# Tuning a nanobody against YoeB

The target is the bacterial endoribonuclease YoeB.

Target sequence: MNKIFSDVAWQHYLYWQSEDKKILKKVNELLRDIDRNGNEGLGKPEPLKNELSGYWSRRITDVHRLIYSIDNDNIYIASCRGHY

Starting nanobody, numbered sequentially along the chain: EVQLVESGGGLVQPGGSLTLSCAASGSIGLILTQAWYRQAPGKKRELVAGIRFFGATIYADSVKGRFTISRDNAKNSVYLQMNSLRAEDTAVYYCAVVTITLTIERHWGQGTLVTVSS

Backbone model:
């Protein structure tokens, strides 16, 4: 699937590339798992609710989450740093 | 800080149409979702429609096919086109905008009244 980053998510990704490559590896692992398994699999996938319905959360660490949505062709990455 | 201003509410007869508008201003970061909620007297506030950052839309079942959400990113505005209005659509309608930085924050407008009555 294509990986489509928001500007914010791309800045988070670059932050991990420079500051903590173990977290970057986890982000990459989660993205590969989403590509393979959709909204099931690693990182305790949880759907977001209400006006955020259609977004999902996966755990990167205890304090960081991957916020994303998918369609047939694309993974849309809204955020990969911080915990809401 | 984000400020939201709704407009377009009013009195309309059953079967009529209205367009609600919500303009966002201030320190607008990444908008994750723009949405409309409504609250009828004695009822809980409920989601009516939403549009996500990447363009996907959602609708409450009760308004599907009658209401359309849209946006104008150049004006930081979101719209709700309401067609085939019914008495049960009578409510105060609220604009909601969800932003993301290190945290997800929801911002509310002050509401605009829609009354559907003969």
């Amino acid at each position: 699937m294509n990986k489509i980053f928001s500007d914010v998510a791309w800045q988070h990704y670059l932050y991990w590339q420079s500051e903590d490559k173990k977290i970057l590896k986890k982000v990459n692992e989660l993205l590969r798992d989403i590509d393979r398994n959709g909204n099931e699999g690693l990182g305790k996938p949880e759907p977001l609710k209400n006006e955020l319905s259609g977004y999902w959360s996966r755990r990167i660490t205890d304090v960081h989450r991957l916020i994303y949505s998918i369609d047939n062709d694309n993974i849309y990455i809204a955020s990969c740093r911080g915990h809401y | 800080e984000v400020q939201l201003v709704e407009s377009g509410g009013g009195l309309v007869q059953p079967g009529g149409s209205l367009t609600l508008s919500c303009a966002a201003s201030g320190s607008i970061g990444l908008i994750l979702t723009q949405a409309w909620y409504r609250q009828a007297p004695g009822k809980k506030r409920e989601l009516v429609a939403g549009i996500r950052f990447f363009g996907a839309t959602i609708y409450a079942d009760s308004v599907k096919g009658r209401f359309t959400i849209s946006r104008d990113n150049a004006k930081n505005s979101v719209y709700l086109q309401m067609n085939s209005l019914r008495a049960e659509d009578t409510a105060v309608y609220y604009c909601a905008v969800v932003t993301i930085t290190l945290t997800i924050e929801r911002h509310w407008g002050q509401g605009t009244l829609v009354t559907v009555s003969s």

All structures and binding effects here are computed predictions, not measurements.

## CDR2 and the target surface around Y55

Round 1 combines F53->N, F54->W and V98->H. In the starting nanobody, F53 touches target S6 and makes a backbone hydrogen bond to Y55, F54 lies against target I4, S6, Y76 and I77, and V98 meets target E51 and L52. The predicted interface is less stable, so the start remains the parent sequence. The variant cannot be placed reliably, leaving no contacts to explain why.

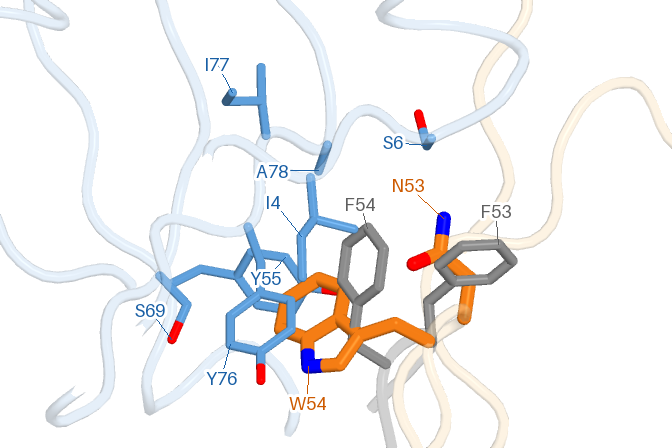
F53->N and F54->W near target S6, Y55 and Y76, with old side chains gray, new ones orange and target residues blue. These views use one predicted model apiece and draw its polar contacts as dashes; the description keeps to bonds found in a majority of the models.

Round 2 tries F53->W alone, enlarging the ring beside target S6 and Y55. The nanobody is predicted to bind better, and this becomes the parent sequence. W53 packs against target S6, Y55 and Y76, while binder F54 trades target S6 for Y55 and S69. The broader indole probably covers this tyrosine-lined surface more fully.

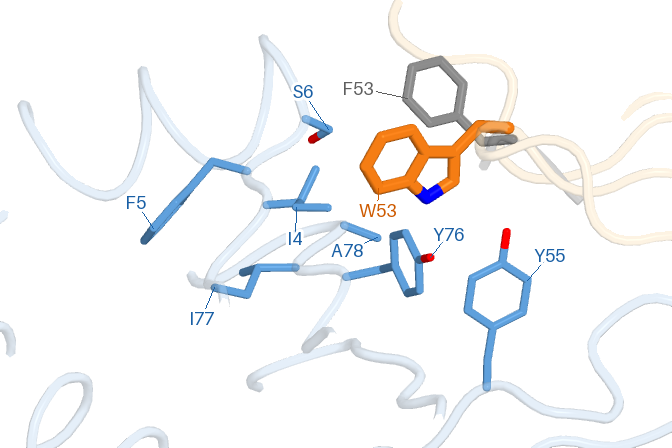
F53->W beside target S6, Y55 and Y76.

Round 3 makes Q34->K, W53->F and I100->V. Q34 has no lasting target contact, W53 touches target S6, Y55 and Y76, and I100 rests on target S79. The set impairs predicted binding and is dropped. K34 finds no partner, V100 only grazes target S79, and F53 recovers its backbone hydrogen bond but stops packing against the tyrosines. Reduced packing is a likely cause, though no mutation is isolated.

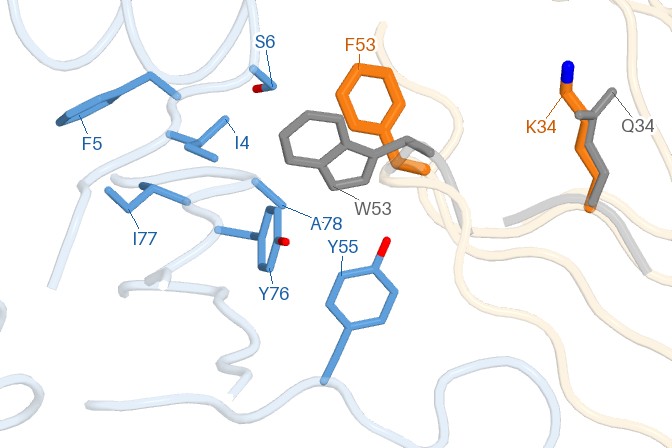
W53->F and Q34->K, with target S6, Y55 and Y76.

## CDR2 beside the target's E51 loop

Round 4 tests I58->N, replacing a side chain that leans on target E51. The modelled interface is about as stable as before, and the parent sequence stays. N58 makes no persistent contact, and binder A35 also loses target E51, suggesting that the isoleucine's contact contributes little.

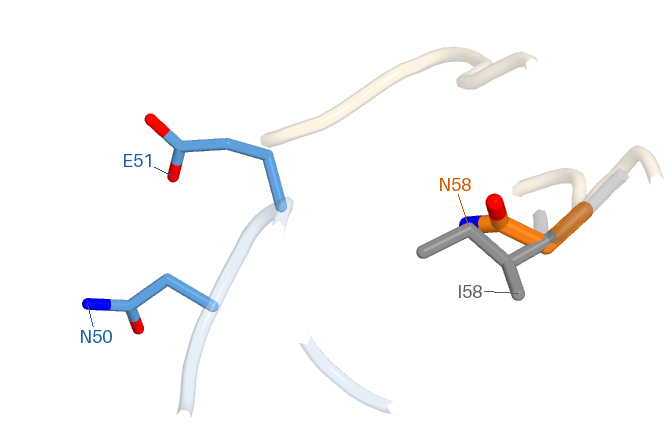
I58->N near target N50 and E51.

Round 5 changes the same neighbor of target E51 with I58->L. The nanobody is expected to bind better, and L58 is carried forward. Leucine only brushes target E51 and S53. Its different branching may suit the loop's edge, but the contacts do not explain the gain.

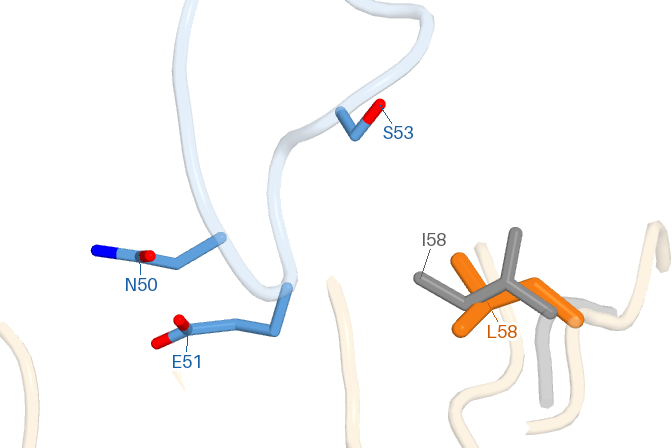
I58->L near target N50, E51 and S53.

## Contacts across the CDRs

Round 6 pairs L30->Y in CDR1 with I104->W in CDR3. L30 touches target S6, V8 and A78, and I104 touches target Y84. Predicted binding hardly changes, so neither is kept. Y30 meets target D7 and V8, and W104 spans target L52, I67 and Y84. However, binder L32 stops packing against target L52 and Y55, so gains and losses may cancel.

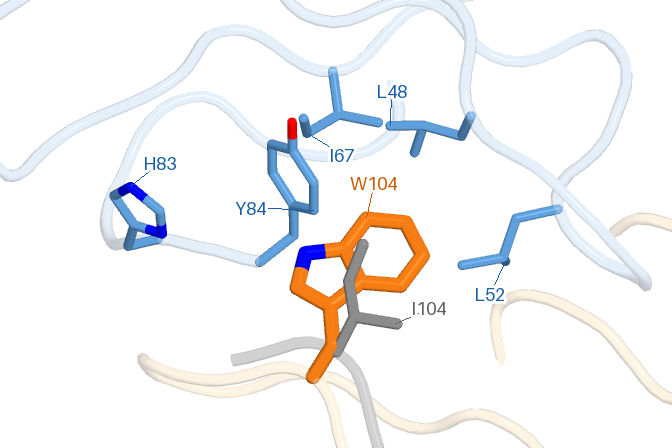
I104->W among target L52, I67 and Y84.

Round 7 introduces R52->K and T101->D. R52 hydrogen-bonds to the backbone of target S53 and lies against Y55, while T101 has a backbone hydrogen bond to target H12. The computed interface is more stable, and both join the parent sequence. K52 retains the arginine's contacts and adds target G54. D101 loses the hydrogen bond and merely skims target V8, H12, S79 and R81. The slimmer lysine may fit better, or the aspartate may complement the charge of target R81, but this round cannot separate them.

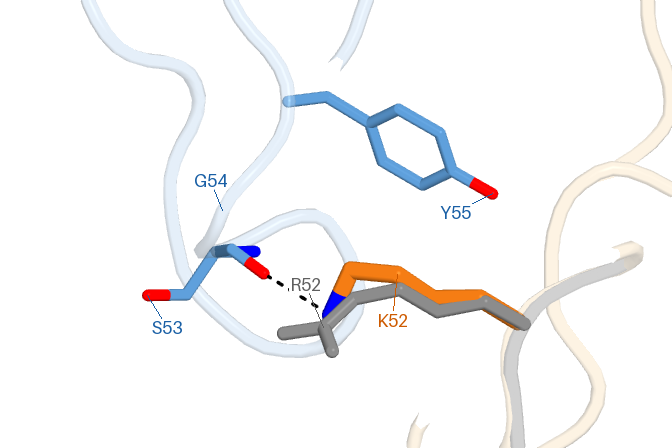
R52->K against target S53, G54 and Y55.

## Binder position 53 and the target strands

Round 8 makes W53->S, replacing a ring that now contacts target I4, S6, Y55 and Y76. The nanobody is predicted to bind far worse, so W53 stays. The serine hydrogen-bonds to target Y55 through both backbone and side chain, but the ring's packing is gone. Those polar contacts apparently cannot replace a broad buried surface.

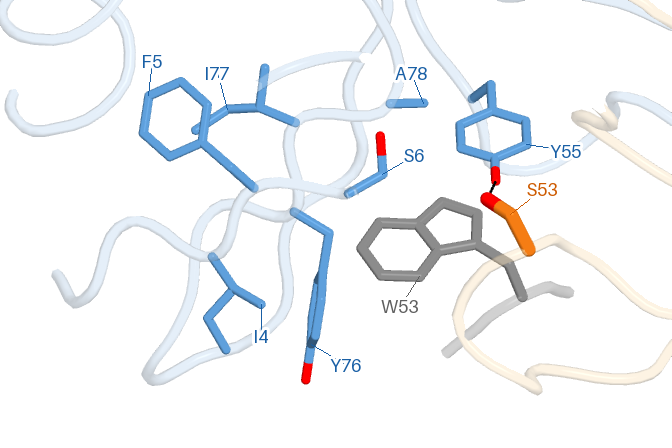
W53->S facing target I4, S6, Y55 and Y76.

Round 9 combines W53->F, L58->K and L102->T. W53 covers the same patch, L58 grazes the target's E51 loop, and L102 rests on target R81 and G82, with a backbone-to-backbone hydrogen bond to H83. Together they weaken modelled binding and are discarded. F53 still packs broadly and K58 hydrogen-bonds to target S53, but T102 retains only glancing contacts. The loosened CDR3 may contribute, as may the smaller ring, given round 2.

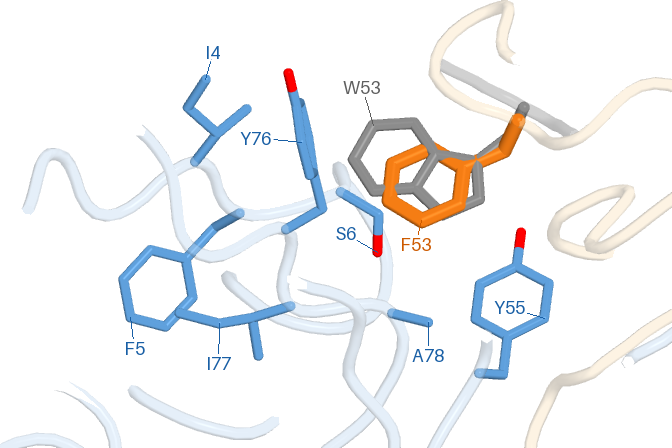
W53->F near target S6, Y55, Y76 and A78.

Round 10 tries W53->V, again at the contact with target I4, S6, Y55 and Y76. The predicted interface is much less stable, and the parent sequence stands. V53 offers only a backbone hydrogen bond to target Y55, and binder L30 and L32 lose some packing too. Being hydrophobic seems insufficient here without the reach of a large, flat ring.

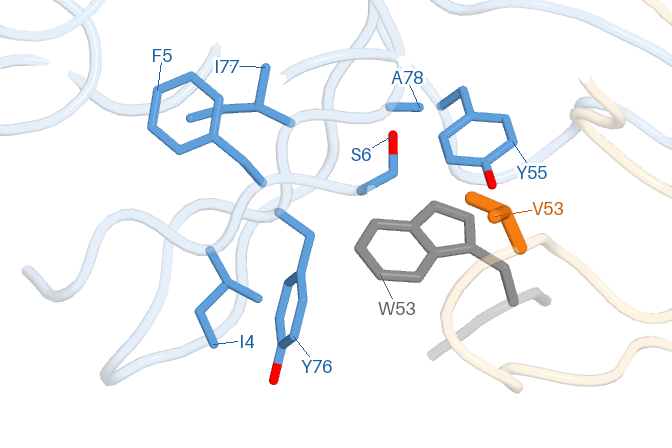
W53->V beside target I4, S6, Y55 and Y76.

## CDR1 and its neighbors around target E51 and Y55

Round 11 brings in L30->F, L32->D and D101->S. L30 touches target S6, V8 and A78. L32 packs against target L52 and Y55, with a backbone hydrogen bond to the latter, and D101 makes only light contacts. The nanobody is predicted to bind better, and all three are kept. F30 lies along target S6, D7 and V8 at the start of a helix, D32 packs against and hydrogen-bonds to target Y55, and S101 stays peripheral. Binder W53 gains target F5 and swaps packing on Y55 for a hydrogen bond. Better polar pairing around that tyrosine could help, although the credit belongs to the set.

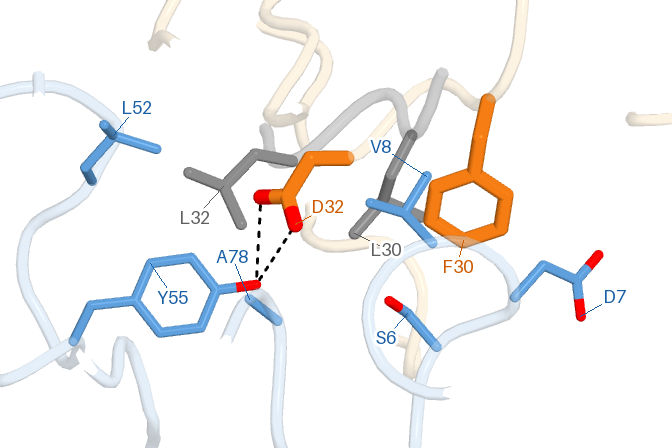
L30->F and L32->D near target S6, D7, V8 and Y55.

Round 12 tests A35->L, where the alanine's methyl group touches target E51. The mutation impairs predicted binding and is left out. L35 still touches the glutamate, but binder T33 and Y37 lose their contacts with it, including the Y37 hydrogen bond. The extra bulk probably pushes target E51 away from those partners.

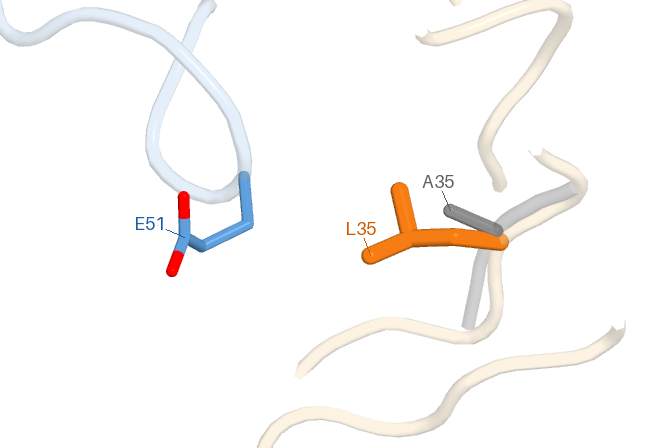
A35->L next to target E51.

Round 13 makes T33->Y, W53->Q and F54->L. T33 touches target E51, W53 contacts target I4, F5, S6, Y55 and Y76, and F54 meets target Y55, S69 and Y76. The computed interface is far less stable, so nothing is kept. No dependable binding geometry emerges. Losing both CDR2 rings and crowding target E51 are reasonable guesses at the cause.

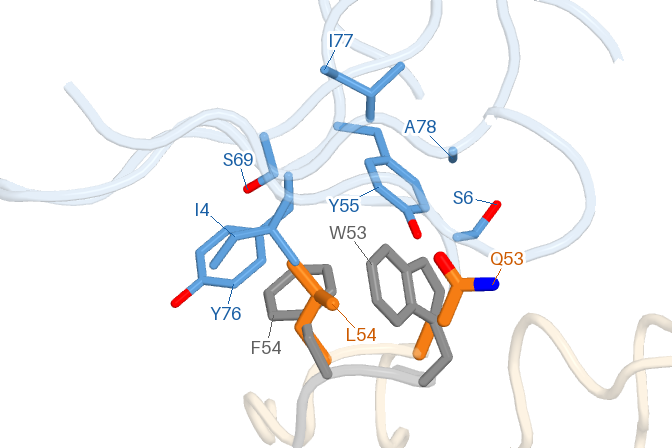
W53->Q and F54->L, laid onto the parent sequence's pose, near target S6, Y55 and Y76.

Round 14 combines T33->N, K52->I and F54->V. T33 and F54 have the contacts just described, while K52 hydrogen-bonds to the backbone of target S53 and rests on Y55. The nanobody is expected to bind much worse, and the parent sequence is unchanged. The variant's placement is too uncertain to assign contacts. Isoleucine cannot donate lysine's side-chain hydrogen bond and valine lacks a ring, but the loss cannot be pinned on any one mutation.

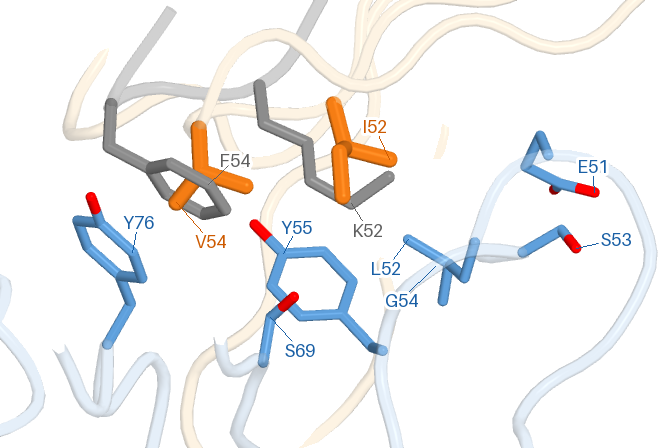
K52->I and F54->V, with target S53, Y55, S69 and Y76.

Round 15 tries T33->L alone, replacing a small polar neighbor of target E51. It sharply reduces predicted binding, so T33 stays. L33 reaches target E51 and L52, but binder A35 loses the former and binder V98 the latter. The larger side chain seems to gain its contact at its neighbors' expense, and the missing hydroxyl may also matter.

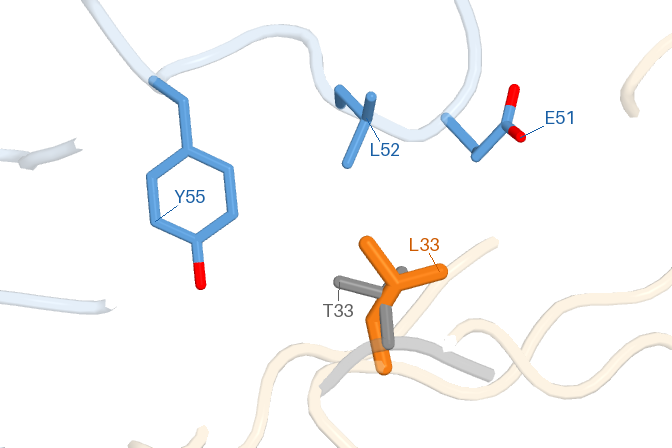
T33->L beside target E51, L52 and Y55.

## The base of CDR3

Round 16 makes V98->L, lengthening a side chain that sits against target E51 and L52. The modelled interface is much less stable, and V98 is retained. L98 touches the same residues, and binder K52 and I100 even gain contacts with that loop. Yet binder T33 and A35 both lose target E51, suggesting again that added bulk unseats the glutamate.

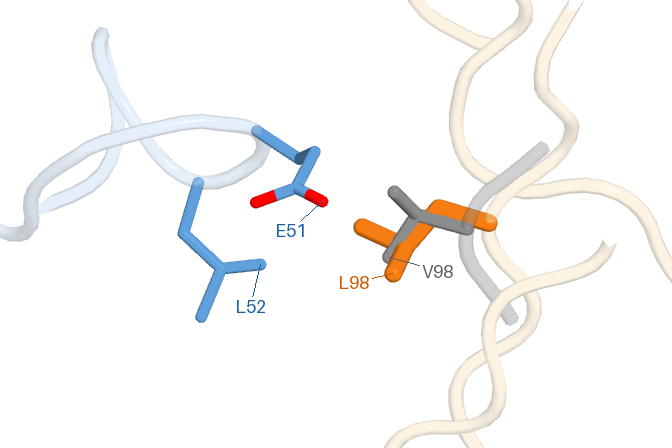
V98->L against target E51 and L52.

## The whole interface

The best design is the parent sequence from round 11, carrying L30->F, L32->D, R52->K, F53->W, I58->L and T101->S relative to the start. It is predicted to bind far better than the starting nanobody, and its interface is modelled with confidence.

Final sequence: EVQLVESGGGLVQPGGSLTLSCAASGSIGFIDTQAWYRQAPGKKRELVAGIKWFGATLYADSVKGRFTISRDNAKNSVYLQMNSLRAEDTAVYYCAVVTISLTIERHWGQGTLVTVSS

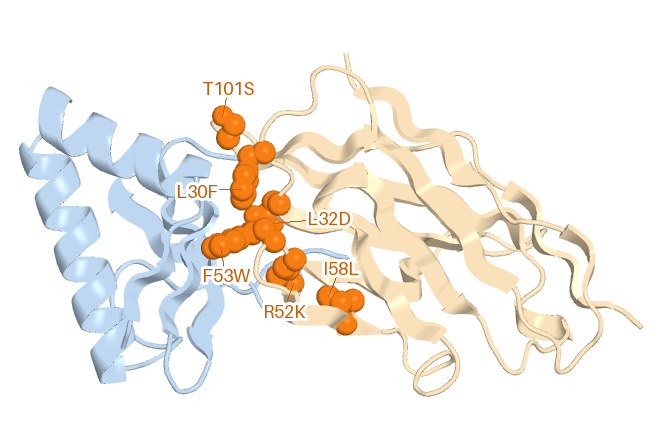
The final complex, with YoeB pale blue, the nanobody pale orange and side chains that differ from the start as orange spheres.

The predictions favor broad aromatic packing over target I4, S6, Y55 and Y76. Tryptophan is the best residue tried at binder position 53, with phenylalanine behind it and serine or valine very costly. Binder F54 covers the adjoining surface, though it is never mutated alone. Binder K52 and D32 supply hydrogen bonds to the target's S53 backbone and Y55, and binder F30 covers the start of the helix, but each is supported only as part of a combination.

Around target E51, the predictions favor small binder residues, T33, A35 and V98, which appear to leave room for a hydrogen bond from binder Y37 and a salt bridge from binder R106. Leucine is preferred at binder position 58, and the hydrophobic L102 and I104 of CDR3 hold the target's C-terminal loop. The changes to avoid are shrinking binder position 53 and adding bulk at 33, 35 or 98, where leucine lowers predicted binding even though it still touches the target.